Scientist: The target is the ER-bound oxygenase mpaB/mpaB'/Rubber oxygenase catalytic domain-containing protein from Saccharophagus degradans.

Target sequence: MTSPNPIATLYYKKYRNPFRLGSYVGFIRGFCAKPIAPYLIGESQLNADTLQRLSRSRDAVRTMVIEGLDSDAANKWFQTMALGHKHVALDDTHYLYVLANFYLEPLRVLRQQHKNLTKQEHAHYLAFWNKVATKMQLTNIPTTYLQWLTLRNNYEREHAGASAESKLLMQRCLYLVVNFSIPFGFRGISRRIIVNLLPQKHRDWFGLAACRWLRVC

Starting minibinder: NEKLERAWQILFSLQLYTMELMGEFGDELTPAERRELERLIDILKDVEAQLKRIEAAGNDDPDDAQRRIDRLQRVADDVQAALDEIDRELRRRR

A model of the two together, with the target as the first chain:
């Protein structure tokens, strides 16, 4: 048995629940970005395109965490993203926003559960996401937790809000996340849990109501 | 010893909380709220320095170390309460 890597321990052992929930919330939080949402919808079959993007995002994170950022599988993902990046007229700030949500939302969910990473765990976790950004060939990468928070806040102030594309993506993704990630008999409960984990302003933008009888903790 | 490690974890958690409020709310902070967050950051720096001194002293006087850790934990509780008040006010204004 190989020694467990510290990132895999966070994602799949010590904090599996909050990191799984936070990763899903991080993915859907990005739907509020008006410049990004049209590219996520696709052209002809919105459910198929959304399912493909959800599956690719989940698989990419799992590959990066389990196999390592320098693995052949991870490098294939970075090559695929680099090719897609050239076909999309979005500068690096938009991609950094997506990464910010994947980095920050597991931490926010963990805090809502009254838990926090240790200083050493956080240092490894930050280094991991900074290296992801580097391997995506992005520029102006935040290097601290506060810088990542500030980048996301500035981005959302500038680019986020309600839109028809954002609401459609949210509706489709919540259905697919429940069906794809959680067994059929529990879709309603899991949807409400995920929706309640979103910040209030994002729920308002997406037209979603919190279920007050469900608590994150 | 375990109490000292818990104090270190609480300190780090509070440092992250201050950064979360500063980063997430940025220009939505009033000048008074920003000054309060900066004051709390300075208090946490002082707590950090005192924890380091307790560690450096080792087991020379365990009862004194325990009393100092307990005092720092009460300071940490006050910081937590102040952060919660700022957090609650910010969310109410949205």
């Amino acid at each position: 048995m190989t020694s467990p890597n510290p990132i895999a321990t966070l994602y799949y052992k010590k904090y599996r629940n909050p990191f799984r929930l936070g990763s899903y919330v991080g993915f859907i939080r990005g739907f509020c970005a008006k410049p990004i949402a049209p590219y996520l919808i696709g052209e002809s079959q919105l459910n198929a395109d959304t399912l493909q993007r959800l599956s690719r995002s989940r698989d990419a994170v799992r590959t990066m965490v389990i196999e390592g950022l320098d693995s052949d599988a991870a490098n294939k993902w970075f090559q695929t993203m680099a090719l897609g990046h050239k076909h999309v007229a979005l500068d690096d700030t938009h991609y950094l926003y997506v990464l910010a949500n994947f980095y920050l939302e597991p931490l926010r969910v963990l805090r809502q559960q009254h838990k926090n990473l240790t200083k050493q765990e956080h240092a490894h976790y930050l280094a991991f996401w900074n290296k992801v950004a580097t391997k995506m060939q992005l520029t102006n990468i935040p290097t601290t937790y506060l810088q990542w928070l500030t980048l996301r806040n500035n981005y959302e102030r500038e680019h986020a809000g309600a839109s028809a594309e954002s609401k459609l993506l949210m509706q489709r993704c919540l259905y697919l996340v429940v069906n794809f990630s959680i067994p059929f008999g529990f879709r309603g409960i899991s949807r409400r849990i995920i929706v309640n984990l979103l910040p209030q302003k994002h729920r308002d933008w997406f037209g979603l109501a919190a279920c007050r009888w469900l608590r994150v903790c | 010893n375990e109490k000292l490690e818990r104090a270190w974890q609480i300190l780090f958690s509070l440092q992250l909380y201050t950064m979360e409020l500063m980063g997430e709310f940025g220009d939505e902070l009033t000048p008074a709220e920003r000054r309060e967050l900066e004051r709390l950051i300075d208090i946490l720096k002082d707590v950090e320095a005192q924890l380091k001194r307790i560690e450096a002293a080792g087991n020379d006087d365990p009862d004194d170390a325990q009393r100092r850790i307990d005092r720092l934990q009460r300071v940490a509780d006050d910081v937590q309460a102040a952060l919660d008040e700022i957090d609650r006010e910010l969310r109410r204004r949205r």

Colleague: Every structure and binding outcome here is a computational prediction, not a measurement.

Scientist: The first trial puts phenylalanine in place of the binder's Glu20, which forms a salt bridge with the target's Arg111. What happens?

Colleague: The variant is far less likely to bind, by the model, and has no reliable pose. Phenylalanine cannot pair with arginine's positive charge, which probably explains the loss.

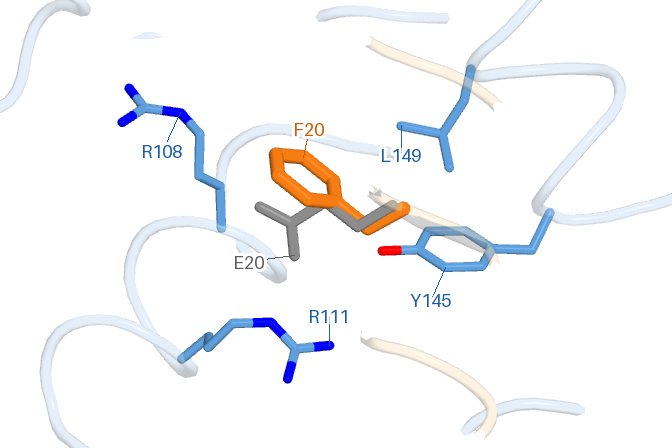
Phenylalanine in place of Glu20, overlaid on the earlier pose near Arg108 and Arg111, with the old side chain gray, the new one orange and target residues blue. These views use one predicted model apiece and draw its polar contacts as dashes; a bond that most other predictions lack is treated as absent in the text.

Scientist: What about glutamate in place of Phe12, which rests against the target's Leu117, Thr118, Lys119 and His122?

Colleague: It ranks far lower, with no dependable placement. Even with a lysine nearby, a charge seems a poor substitute for nonpolar packing.

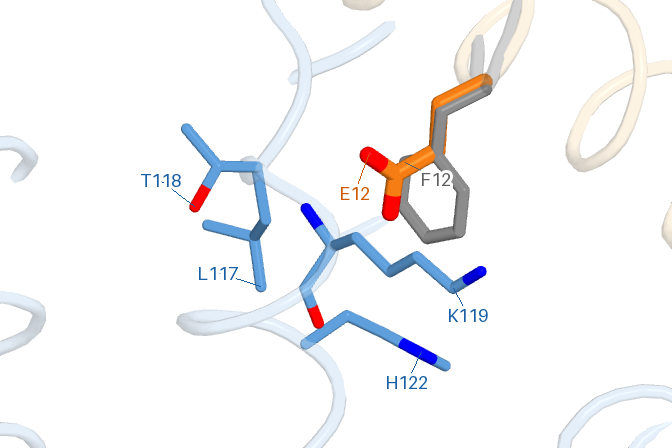
Glutamate in place of Phe12, overlaid on the earlier pose beside target Leu117, Thr118, Lys119 and His122.

Scientist: The binder's Gln9 hydrogen-bonds to the backbone of target Leu117 and touches Thr118. And with serine in its place?

Colleague: That ranks lower, and the pose is uncertain. Serine is probably too short to reach this target loop.

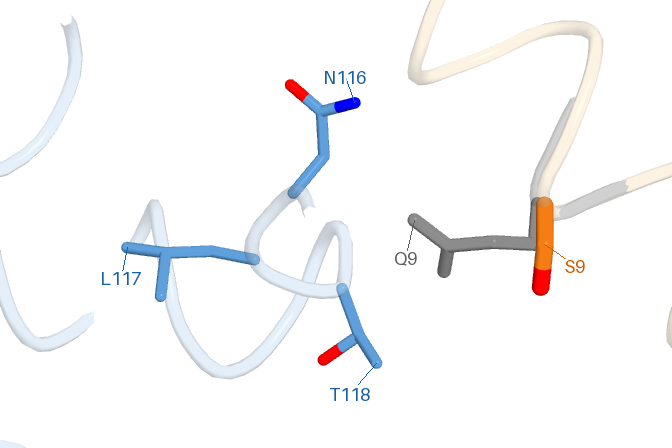
Serine in place of Gln9, overlaid on the earlier pose near target Asn116, Leu117 and Thr118.

Scientist: Suppose glutamate in place of Phe12 comes with glutamate in place of Met22, which grazes the target's Leu146.

Colleague: The pair ranks far lower and finds no convincing pose. The mutation at 12 does that alone, so we learn little about 22.

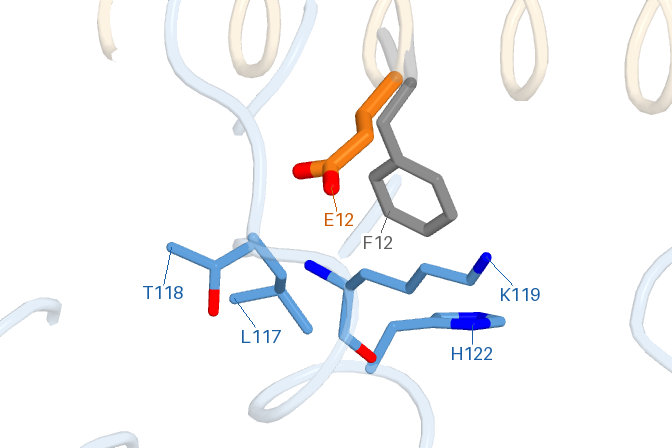
Glutamate in place of Phe12 in the double variant, overlaid on the earlier pose near target Lys119 and His122.

Scientist: How does glutamate fare in place of Asp27, the salt-bridge partner of the target's Arg157?

Colleague: It ranks about the same and is not kept. The bridge survives, suggesting that either length of acid serves here.

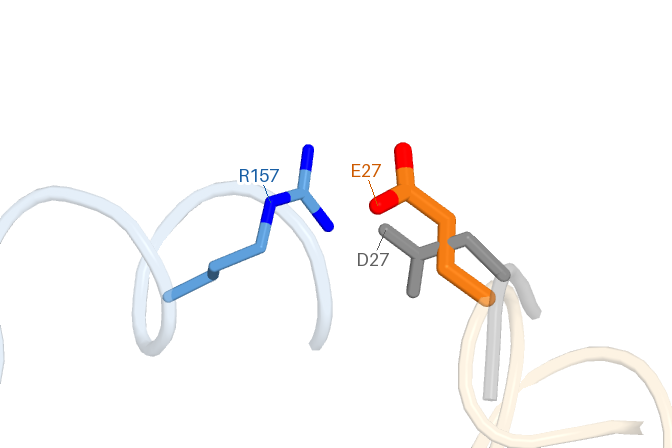
Glutamate in place of Asp27, beside target Arg157.

Scientist: Next is tyrosine in place of Glu24, which makes salt bridges with the target's Arg29 and Arg152.

Colleague: By the model, it is much less likely to bind, and no clear pose emerges. A bulky, neutral ring presumably cannot satisfy those arginines as an acid does.

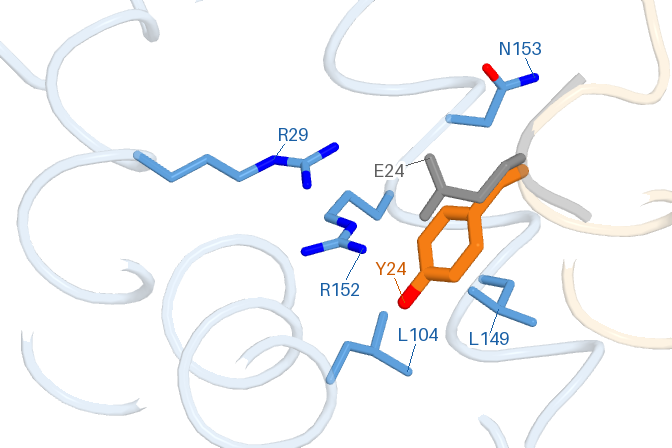
Tyrosine in place of Glu24, overlaid on the earlier pose near target Arg29 and Arg152.

Scientist: On the binder's second helix, Glu48 only brushes the target's Lys119. What does glutamine in its place do?

Colleague: The design ranks far lower, without a trustworthy pose. So slight a contact does not explain that, though longer-range attraction to the lysine may matter.

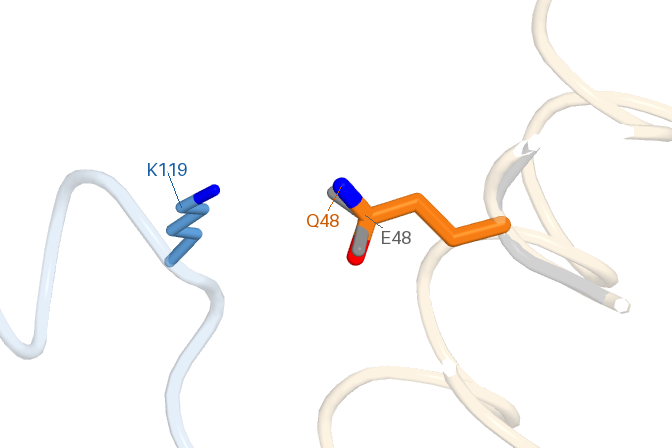
Glutamine in place of Glu48, overlaid on the earlier pose near target Lys119.

Scientist: Now take leucine in place of Glu24, the arginine partner, and leucine in place of Phe25, which grazes the target's Asn153.

Colleague: Together they rank lower and leave the pose unresolved. Losing the acid again is a plausible cause, but the mutations cannot be separated.

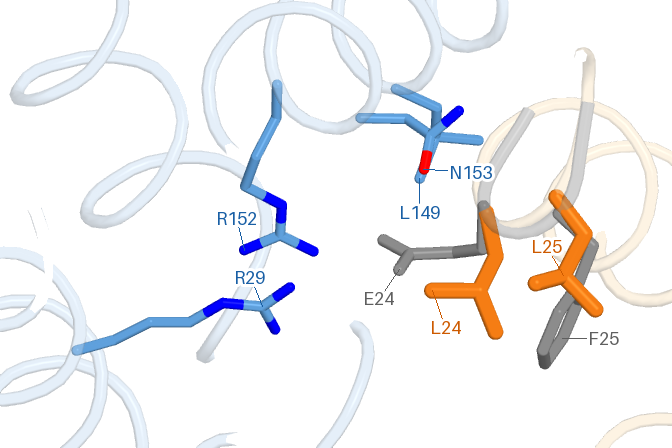
Leucines in place of Glu24 and Phe25, overlaid on the earlier pose near target Arg29, Arg152 and Asn153.

Scientist: And methionine in place of Leu16, which packs against the target's Tyr145?

Colleague: That is more likely to bind, by the model, and becomes the working design. Met16 keeps Tyr145 and also reaches the target's His122. Its longer, unbranched chain probably follows this surface better.

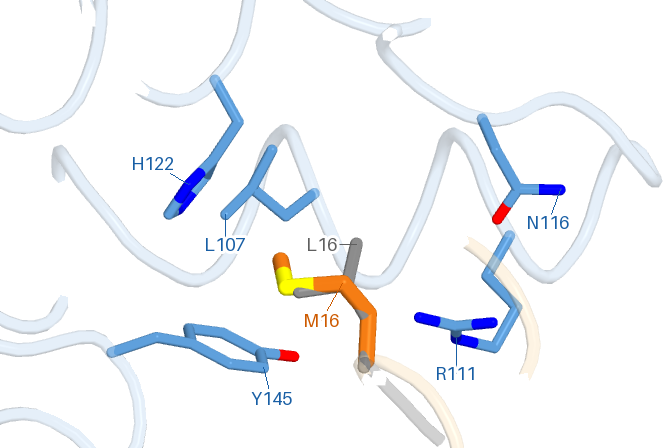
Methionine in place of Leu16, with target His122 and Tyr145.

Scientist: On that background, what about phenylalanine in place of Met22, at the edge of target Leu146?

Colleague: It ranks lower. The ring still only skims Leu146, so it seems to add rigid bulk without useful packing.

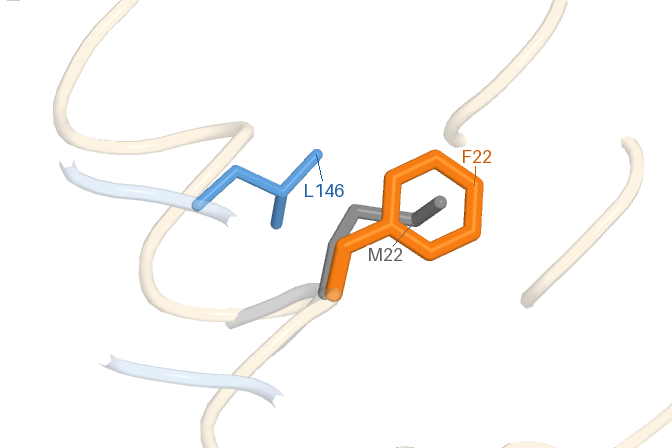
Phenylalanine in place of Met22, near target Leu146.

Scientist: Then comes glutamine in place of Glu20, the partner of the target's Arg111.

Colleague: It ranks far below the working design, with no settled pose. Glutamine keeps roughly the shape but drops the charge. Taken with the phenylalanine trial, that points to the charge as essential.

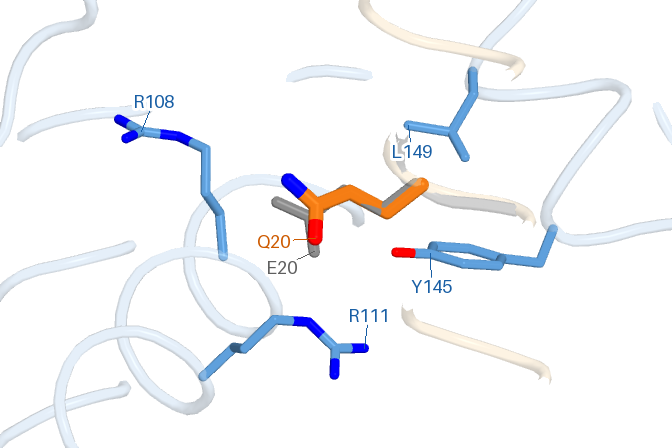
Glutamine in place of Glu20, overlaid on the earlier pose near target Arg108 and Arg111.

Scientist: What of leucine in place of Met22, with its light touch on the target's Leu146?

Colleague: This ranks higher and is carried forward. Leu22 packs properly against Leu146, and the binder's Glu20 gains contact with target Tyr145. A compact, branched side chain apparently fits better than methionine or a ring.

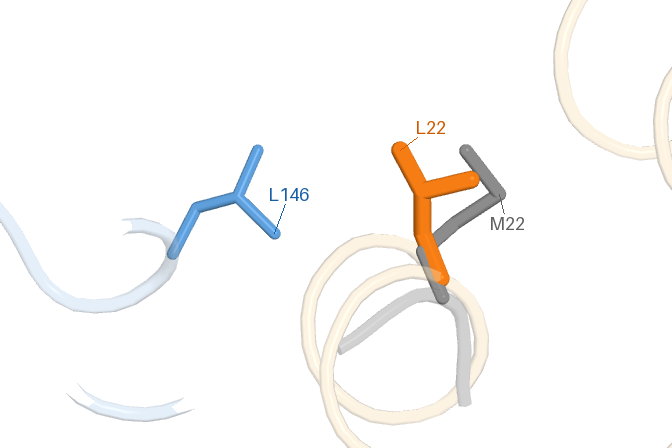
Leucine in place of Met22, beside target Leu146.

Scientist: The binder's Ile10 has no consistent contact with the target. How does serine do in its place?

Colleague: The model makes it more likely to bind, so it joins the working design. Ser10 has no consistent contact either, though the binder's distant Arg94 now touches target Gln200. The contacts offer no clear explanation.

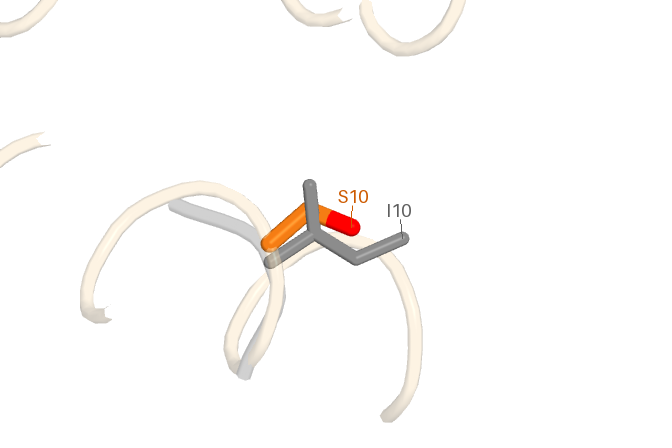
Serine in place of Ile10, with no target residue close enough to draw.

Scientist: Next, arginine goes in place of Gln9, at the target's Leu117 and Thr118, and aspartate in place of Gly23, which lies loosely by its Leu146, Leu149, Thr150 and Asn153.

Colleague: The ranking is essentially unchanged, and neither is kept. The pose shifts, with Arg9 against target residues 116 to 118. Asp23 forms salt bridges with target Arg29 and Lys201 and a backbone hydrogen bond with Lys201, but sits near the target's like-charged Glu156.

The binder's Glu5 engages target Thr118 and Lys119, and its Trp8 meets Lys119. Meanwhile its Phe12, Ser13 and Met16 lose target Thr118, Asn116 and His122, respectively. Gains and losses may cancel.

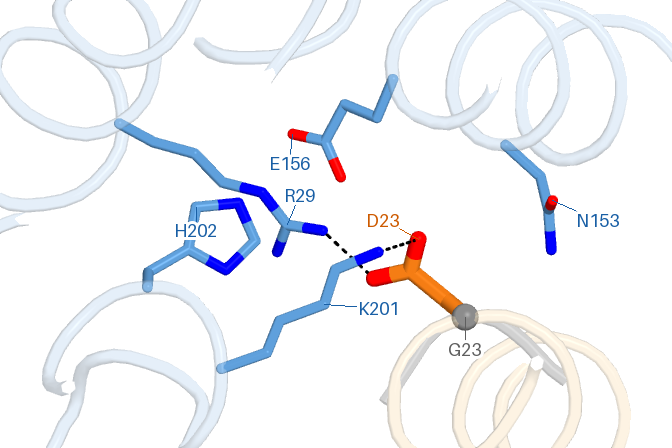
Aspartate in place of Gly23 near target Arg29, Glu156 and Lys201, with the old binder overlaid on the new pose.

Scientist: Consider methionine in place of Phe12, now against the target's Thr118, Lys119 and His122, plus glutamine in place of Arg94, which touches its Gln200 and forms a salt bridge with its Asp204.

Colleague: The pair ranks higher, and both enter the working design. The pose shifts: Met12 packs against target His122 and Tyr145 and makes a backbone hydrogen bond with Tyr145, while Gln94 has no lasting contact. The binder's Gln9 loses its hydrogen bond to Leu117, Ser13 leaves Asn116, and Met16 leaves His122.

The binder's Glu5 and Trp8 gain the same contacts as in the previous trial, so those alone seem insufficient. Flexible, nonpolar methionine may suit position 12 where glutamate does not, but neither mutation can take the credit alone.

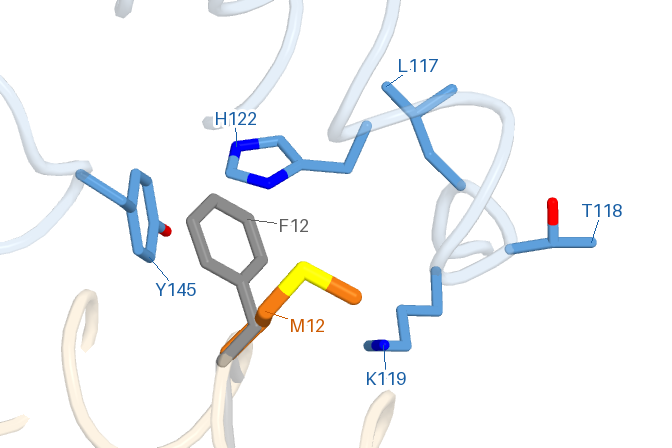
Methionine in place of Phe12 near target His122 and Tyr145, with the old binder overlaid on the new pose.

Scientist: In this pose, the binder's Leu22 just grazes target Asn153. What about tryptophan in its place?

Colleague: It ranks far lower. Trp22 makes the same faint contact, so the contacts do not explain the drop. As with phenylalanine, a large ring may be hard to accommodate here.

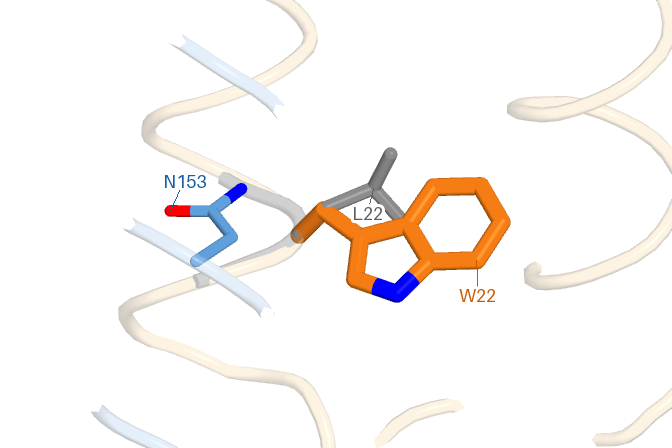
Tryptophan in place of Leu22, near target Asn153.

Scientist: The binder's Glu5 touches target Thr118 and hydrogen-bonds to the Lys119 backbone, while its Glu20 touches Arg108 and pairs with Arg111. What happens with glutamine in place of Glu5 and tyrosine in place of Glu20?

Colleague: The design is far less likely to bind, by the model, and has no reliable pose. The earlier trials at 20 suggest that losing that acid is enough, so the effect at 5 is unknown.

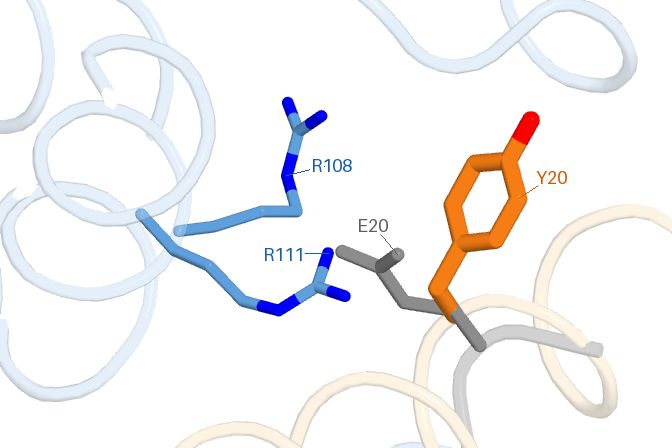
Tyrosine in place of Glu20, overlaid on the earlier pose near target Arg108 and Arg111.

Scientist: Which design comes out best overall?

Colleague: The one carrying Ser10, Met12, Met16, Leu22 and Gln94. It ranks far higher than the start, and its predicted interface is confident.

Final sequence: NEKLERAWQSLMSLQMYTMELLGEFGDELTPAERRELERLIDILKDVEAQLKRIEAAGNDDPDDAQRRIDRLQRVADDVQAALDEIDRELRRRQ

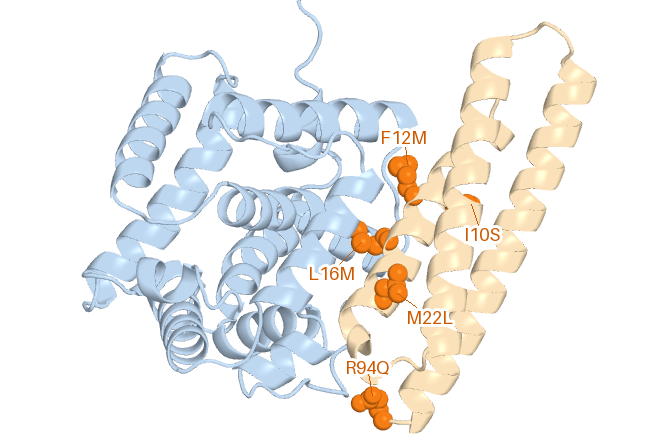
The final complex, with the target pale blue, the binder pale orange and side chains that differ from the start as orange spheres.

Scientist: So what does this target want from a binder?

Colleague: The predictions favor an acid at binder position 20, paired with target Arg111. They also favor keeping Glu24 and Glu48, though Glu24 ends up hydrogen-bonded to the target's Gln200 backbone and Glu48's role is unclear.

Methionines carry much of the modelled packing: Met12 against target His122 and Tyr145, Met16 against Leu107, Arg108, Arg111, Tyr145 and Leu149, and Met19 against Leu146, Leu149, Thr150 and Asn153. The binder's Glu5, Trp8 and Gln9 cover the target's stretch from Asn116 to Lys119. From the second helix, Glu55 pairs with target Lys119, and Ile41 and Lys45 rest on Leu146.

Position 9 appears to need a long polar side chain and 22 a compact nonpolar one, while either acid serves at 27. The predictions argue against neutral replacements at 20, 24 or 48, an acid at 12, a short side chain at 9 and aromatic rings at 22.